# Designing a nanobody against a Corynebacterium DUF2190 protein

This site on a DUF2190 domain-containing protein from Corynebacterium poses a mixed chemical problem. Its strands place aromatic and aliphatic groups among charges, while its loops are rich in small residues. A nanobody has to cover the nonpolar surface without stranding polar groups that lose their water.

Target sequence: MSAINIVTERGPRTFKAVKDIKGGQIVMAGDGGVEPATADAEKVIGVAITDGGPQTAPEDNNLVVQKPEHVAVAYSGMEVYLETTAQLTFGDKVGADAEGKAKAYSAGSVVGVVTDQAPSATRALVRLD

Starting nanobody: QVQLVESGGGLVQAGGSLRLSCAASGFTESYDDDAWYRQAPGKEREWVAAISRDGDTIRYADSVKGRFTISRDNAKNTVYLQMNSLKPEDTAVYYCNVTKLLSPFHEEHYWGQGTQVTVSA

Structure prediction before any mutation:
Amino acid sequence: MSAINIVTERGPRTFKAVKDIKGGQIVMAGDGGVEPATADAEKVIGVAITDGGPQTAPEDNNLVVQKPEHVAVAYSGMEVYLETTAQLTFGDKVGADAEGKAKAYSAGSVVGVVTDQAPSATRALVRLD
Amino acid sequence: QVQLVESGGGLVQAGGSLRLSCAASGFTESYDDDAWYRQAPGKEREWVAAISRDGDTIRYADSVKGRFTISRDNAKNTVYLQMNSLKPEDTAVYYCNVTKLLSPFHEEHYWGQGTQVTVSA
């Protein structure tokens, strides 16, 4: 199939992390970047695949290794493993839950659909919307 | 080499108890979660209980809530399944499983050999 002008070749895109983010969290739009999604978040951007967060000043004589200020975010069409707050099954629609975790869809953005036919008890493979 | 060794299966009367153990060895890196699955004859393997390595997340299938308890002993790298109030429908081969998330795109599973649990009426 000849390529239509694809803006993103199915690779992640980077966004500024306006709060601390761990890879694997669903992220939502924040003020000037992305932050971990909350339950039923309405502005889901995708799923962070790297850690990131705002820079902090070093405290006293401790060395502090800062996270990158930007995170790579997987988005629609990508499949990623998400930590779940309850067991999900193949074909379930997925919504955001607290701390950027996944649950069965109830409100807000549809994050994706479970595509793992035998998900683990604590994670599920989700094709992102 | 990675090994998961289950033990504690057997024959028990309905209403009885068993404690399954799964000893993990040969991991050069940490893994994320321990779980118990079971498979009855002619059925698909089903999840029973899970515990995260740090103990913060514990989950049970509805069919076993209140009867089964998952726990782990980090010093022995062993996970347990205490099964109380056993019913004939709990009859199955029980498998220990550990998972490791290799990347947000790839999860790996390791399985034990299974241990038979038979609950007679």

All structures and effects on binding here are computational predictions, not measurements. Numbering is sequential along each chain rather than by an antibody scheme. Substitutions are always in the binder, and their contact partners belong to the target. Each trial starts from the incumbent, the best design so far.

## Trial 1: P104F

P104, in CDR3, rests on target I49 and shares a backbone hydrogen bond with Y81. Computationally, the binder carrying P104F compares favorably with the starting design and becomes the incumbent. Phenylalanine keeps both contacts and reaches G23 and G24, probably because glycines leave room for a ring to lie against the backbone.

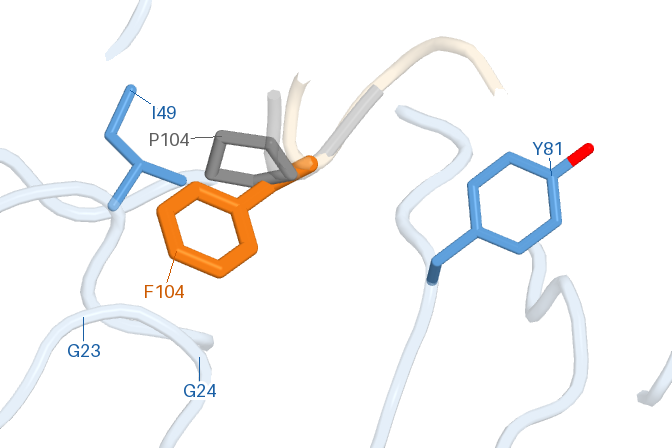
P104F beside target G23, G24, I49 and Y81, with the old side chain gray, the new orange and target residues blue. These views use one predicted model apiece and draw its polar contacts as dashes; some don't hold up in repeat predictions, and the text doesn't count them.

## Trial 2: D32Q, R59G, F105Y

D32 in CDR1 forms a salt bridge with target R123, R59 in CDR2 hydrogen-bonds to T84, A86 and A121, and F105 in CDR3 covers I49 and V80. The variant shows far poorer predicted binding and is dropped. No reliable pose emerges. Losing the polar links could be responsible, as could adding a hydroxyl to a nonpolar patch.

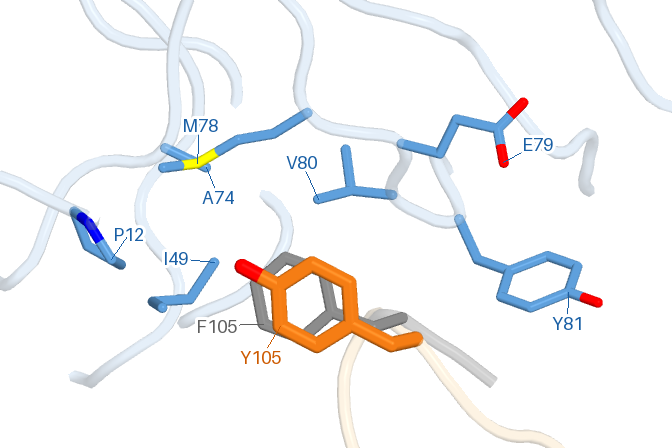
F105Y with target I49, A74, M78 and V80.

## Trial 3: F104W

F104 lies against target G23, G24 and I49. F104W likely makes the binder looser than the incumbent, which stays. Tryptophan keeps the same partners and the backbone bond to Y81, while binder H109 loses target A118. These contacts do not clearly explain the decline.

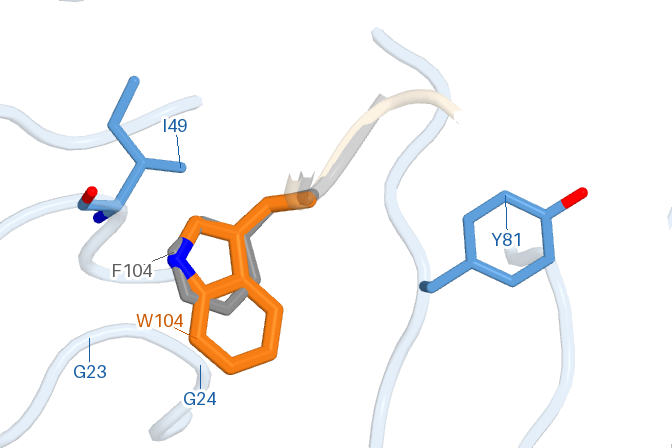
F104W with target G23, G24, I49 and Y81.

## Trial 4: R59Y, T99W

R59 bonds to the target backbone at T84, A86 and A121, while T99 in CDR3 touches S120 and hydrogen-bonds to R123. The predicted consequence is weakened binding, so neither substitution is kept. Y59 trades arginine's bonds for one to the Q87 backbone, and W99 lies against Y81, S120 and R123. Binder D32 and E107 lose their salt bridges to R123. The added packing may not repay the lost polar contacts.

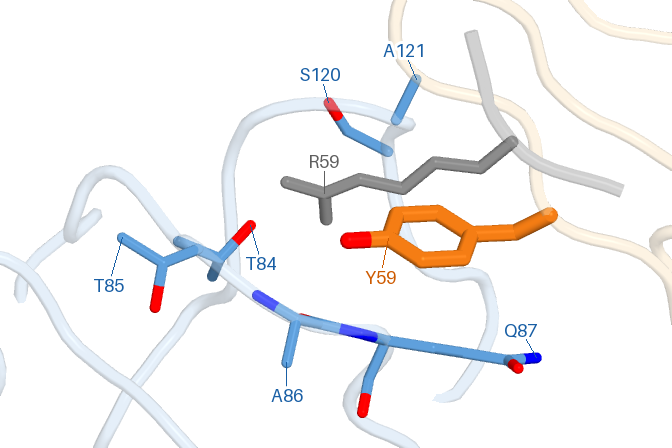
R59Y with target T84, A86, Q87 and A121.

## Trial 5: D33N, S52H, R59F

D33 in CDR1 hydrogen-bonds to target S120 and T122, S52 in CDR2 grazes A121 and T122, and R59 bonds to loop backbone. With these substitutions, modelled binding drops sharply, and the incumbent stands. The variant cannot be placed with confidence. Neutralizing aspartate and removing arginine's donors plausibly undermine the hold on both target loops.

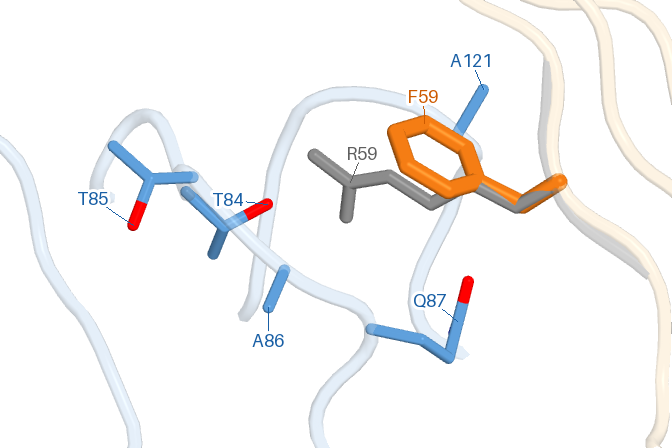
R59F, laid onto the earlier design's pose, with target T84, A86, Q87 and A121.

## Trial 6: A50L, S52G, F104G

A50 in CDR2 meets target A121, S52 sits nearby, and F104 covers G23, G24 and I49. The sequence containing these substitutions is predicted to bind far more loosely and is set aside. Its pose is uncertain, but G104 has no ring to pack, and L50 may crowd A121.

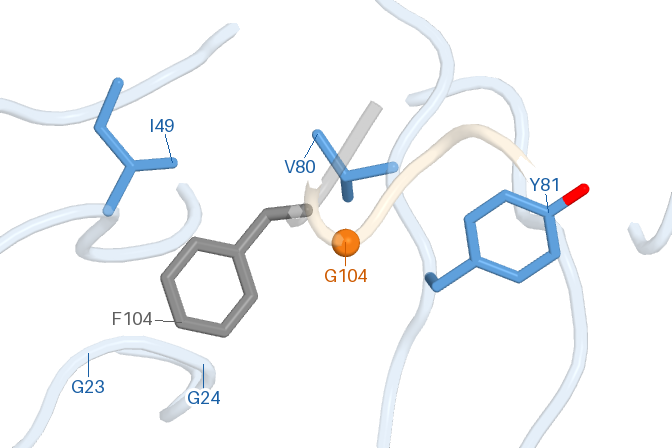
F104G, laid onto the earlier design's pose, with target G23, G24 and I49.

## Trial 7: K100R, L101F, F104W

In CDR3, K100 only brushes target R123, L101 leans on Y81 and R123, and F104 covers the glycines and I49. Computationally, the binder carrying all three compares favorably with the incumbent and replaces it.

R100 makes no consistent contact. F101 keeps leucine's partners, and W104 now extends to E83 and R123, while binder D32 and E107 lose their salt bridges to R123. Aromatic rings suit tyrosine and arginine's flat, charged head, which may explain the gain. Since F104W alone fares worse, its value seems to depend on its neighbors, and no single substitution can take the credit.

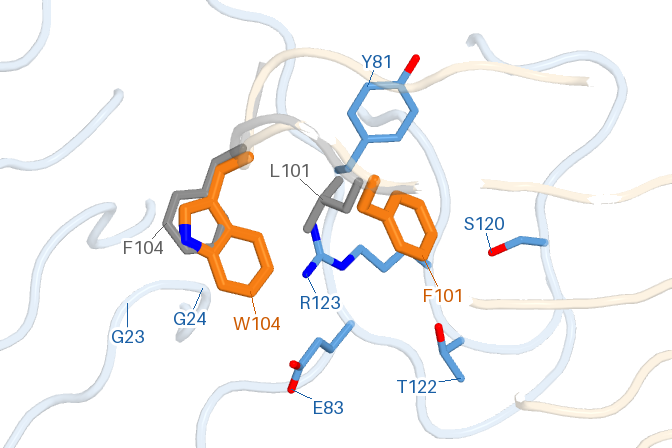
F104W and L101F with target G23, G24, Y81, E83 and R123.

## Trial 8: D34R, A50I

D34 in CDR1 scarcely reaches target A121, whereas A50 sits against it. The variant shows much poorer computed binding and is discarded. No dependable pose is available. Both trials enlarging A50 suggest limited room, but neither isolates it, and the charge reversal could also matter.

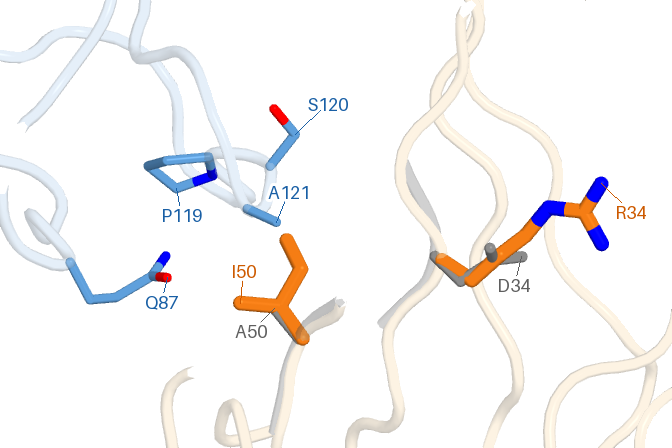
A50I and D34R, laid onto the earlier design's pose, with target Q87, P119, S120 and A121.

## Trial 9: F101L, W104P, F105L

F101 contacts target Y81 and R123, W104 spans from the glycines to R123, and F105 covers I49, A74, M78 and V80. Together these substitutions likely make a far looser binder, and the incumbent remains. L101 keeps its partners, but P104 loses E83 and R123, and L105 loses A74. The salt bridges from binder D32 and E107 to R123 return, apparently without compensating for the missing rings.

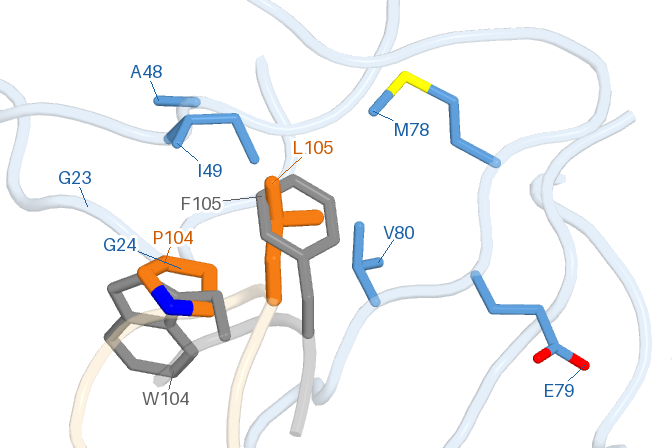
W104P and F105L with target G23, G24, I49, M78 and V80.

## Trial 10: T57S, T99D, F101L

T57 in CDR2 touches target T122, T99 touches S120, and F101 lies on Y81 and R123. The modelled consequence is greatly weakened binding, and nothing is carried forward. The pose shifts: S57 bonds to target K101 and D99 to S120, while binder D33 loses S120 and approaches target E83. Competition between the aspartates, like-charge repulsion and the lost ring could each contribute.

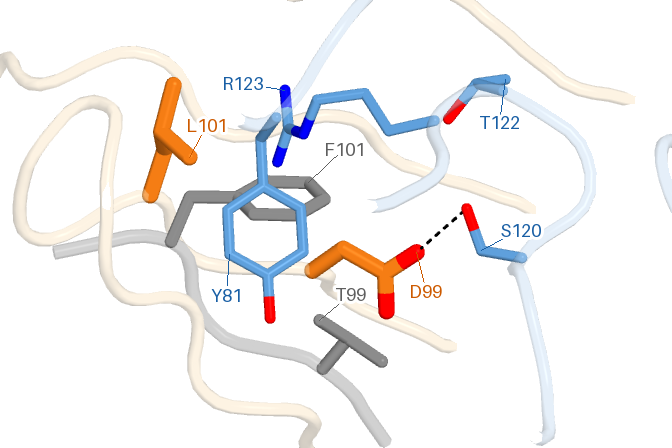
F101L and T99D with target Y81, S120, T122 and R123.

## Trial 11: I51L, F101Q, H109Y

I51 in CDR2 has marginal contact with target A121, as H109 in CDR3 does with D116 and A118, while F101 presses on Y81 and R123. With these substitutions, binding falls steeply in the model, so the incumbent holds. No pose is trustworthy, though replacing the well-packed ring with a polar amide is a plausible cause.

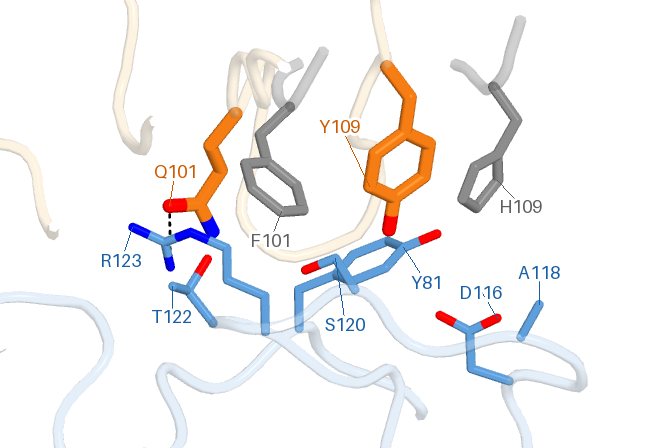
F101Q and H109Y with target Y81, D116, A118 and R123.

## Trial 12: D34E, T57L

D34 skims target A121, and T57 rests on T122. The sequence containing both substitutions is predicted to bind more tightly and becomes the incumbent. E34 has no stable partner, whereas L57 covers both A121 and T122. Extra nonpolar contact may outweigh the bond that binder D33 loses to the A121 backbone, although neither substitution is tested alone.

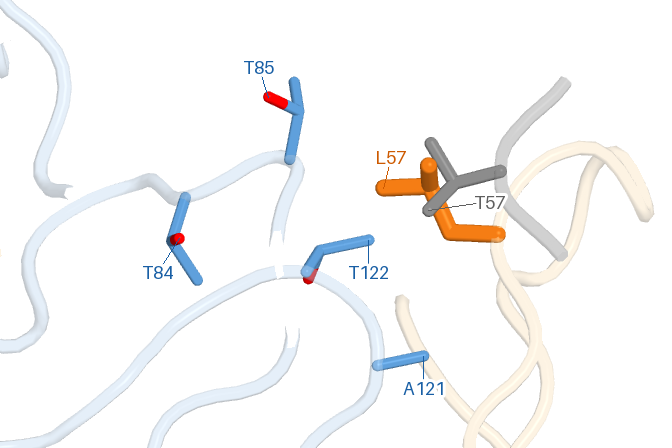
T57L with target T84, T85, A121 and T122.

## Trial 13: S52P, R59L, S103T

S52 lightly touches target A121 and T122. R59 lies along A86 and Q87 and bonds to the A121 backbone, while the backbone of S103 in CDR3 bonds to R123. Computationally, this binder compares very unfavorably with the incumbent and is dropped. T103 keeps its bond, but leucine cannot replace arginine's. P52 meets A121 as binder A50 and L57 lose it, suggesting a disturbed CDR2 fit.

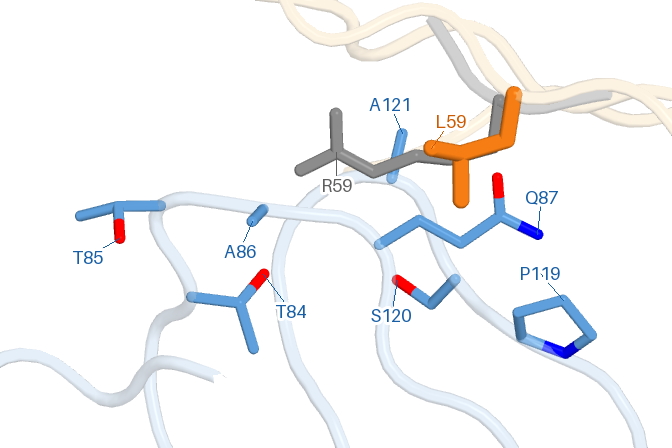
R59L with target A86, Q87, P119 and A121.

## Trial 14: L57N, R59D

L57 covers target A121 and T122, and R59 links A86 and Q87 with A121. The variant shows far poorer predicted binding and is not kept. N57 retains only T122, D59 only Q87, and binder Y60 loses its backbone bond to Q87. Aspartate lacks arginine's reach and donors, and asparagine lacks leucine's nonpolar surface, so both may contribute.

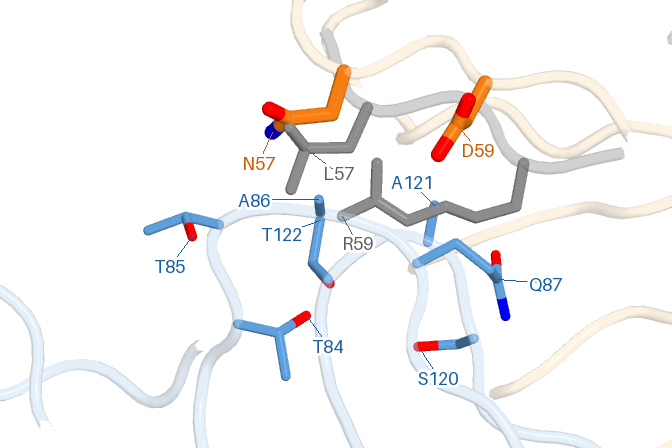
R59D and L57N with target A86, Q87, A121 and T122.

## Trial 15: D33E, F105R, H106W

D33 bonds to target S120 and T122, F105 covers I49, A74 and V80, and neighboring H106 grazes Y81. These substitutions likely make the binder much looser, leaving the incumbent in place. E33 still bonds to both partners and W106 remains peripheral, but R105 finds no lasting contact. Vacating that hydrophobic patch is the most evident candidate for the loss.

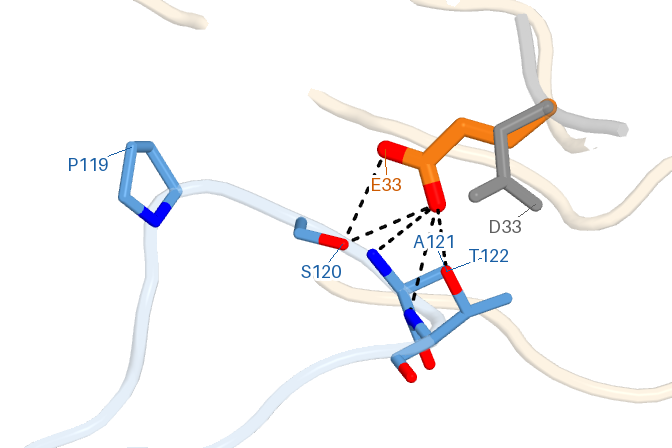
D33E, with the old binder laid onto the new pose, beside target S120, A121 and T122.

## Trial 16: F101M, F105L

F101 meets target Y81, S120 and R123, and F105 meets I49, A74 and V80. The computed consequence is severely weakened binding, and the pair is rejected. No convincing pose results. Both replacements are nonpolar, which suggests that ring shape or size matters at one position or both.

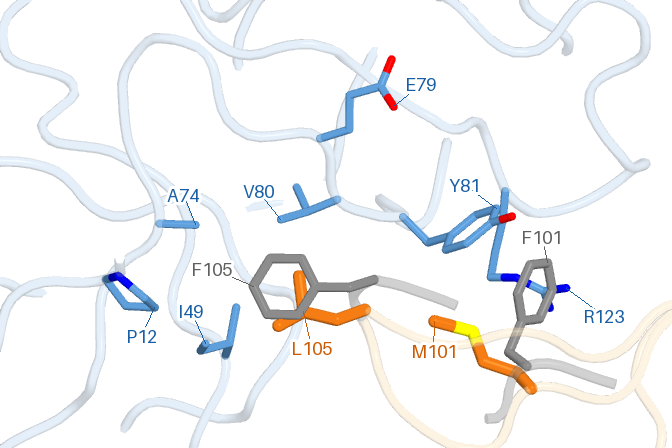
F105L and F101M with target I49, A74, V80, Y81 and R123.

## Trial 17: D33Y, W104F, F105Y

D33 holds target S120 and T122, W104 reaches from the glycines to E83 and R123, and F105 occupies the patch around V80. With these substitutions, predicted binding drops heavily, and the incumbent stays. The pose is unresolved. Y33 may be too bulky for aspartate's place, and the Y105 hydroxyl may be costly to bury.

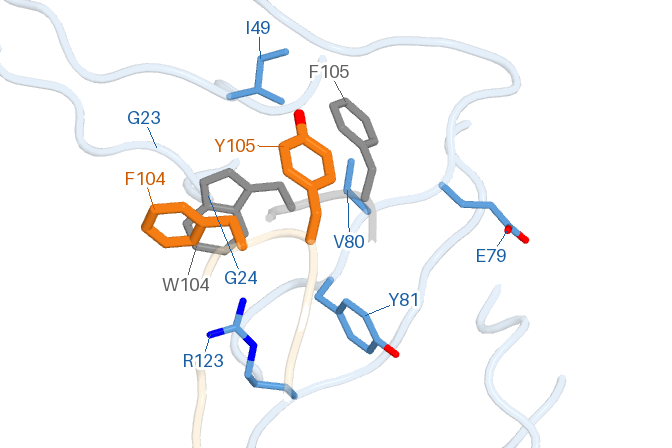
W104F and F105Y with target G23, G24, I49, V80 and R123.

## Trial 18: F101G

F101 sits against target Y81, S120 and R123. The sequence containing F101G is expected to bind far more loosely and is not adopted. Glycine hardly reaches R123, and although binder D32 and E107 regain their salt bridges to it, D33 loses some loop contact. This lone substitution isolates the importance of the F101 side chain, probably as packing between Y81 and R123.

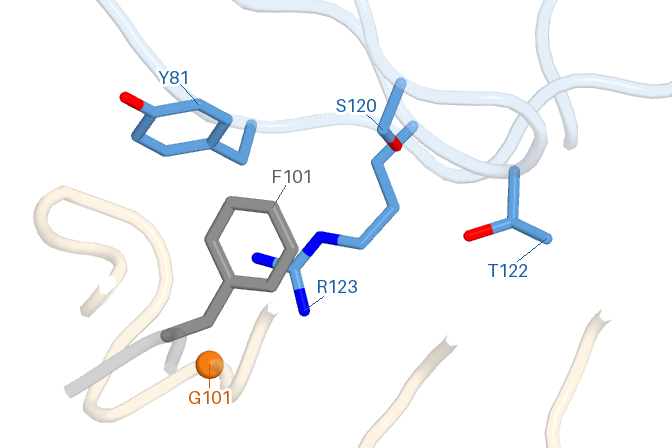
F101G with target Y81, S120, T122 and R123.

## What the predictions favor

The best design comes from trial 12 and carries D34E, T57L, K100R, L101F and P104W. It is predicted to bind far better than the start, with a confidently modelled interface.

Final nanobody: QVQLVESGGGLVQAGGSLRLSCAASGFTESYDDEAWYRQAPGKEREWVAAISRDGDLIRYADSVKGRFTISRDNAKNTVYLQMNSLKPEDTAVYYCNVTRFLSWFHEEHYWGQGTQVTVSA

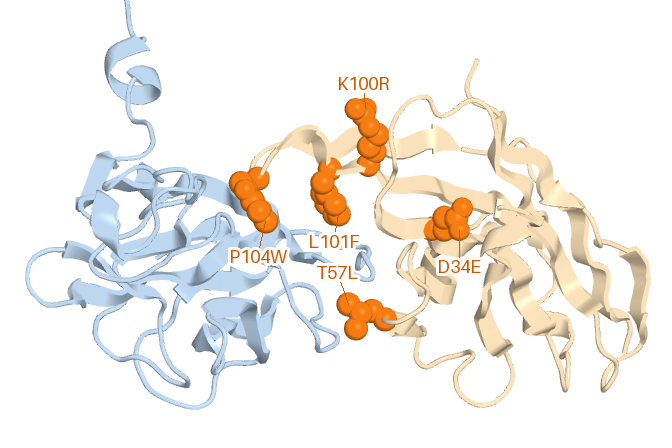
The final complex, with the target pale blue, the binder pale orange and side chains that differ from the start as orange spheres.

The predictions favor an aromatic CDR3: F101 against target Y81 and R123, a ring at 104 over G23, G24 and I49 with its backbone bonded to Y81, and F105 on I49, A74 and V80. Single substitutions support positions 101 and 104, although tryptophan at 104 is favored only alongside R100 and F101.

At the target's loops, the evidence comes from combined substitutions. It favors binder D33 as a compact acceptor for S120 and T122, a small residue at 50, leucine at 57, and the long donor side chain of R59 reaching the A121 backbone.

The predictions disfavor variants that strip the CDR3 rings, put polar groups at 105, enlarge 50 or replace R59. Salt bridges to target R123 appear dispensable when aromatic rings pack against it, and regaining them at the expense of those rings is a poor predicted trade.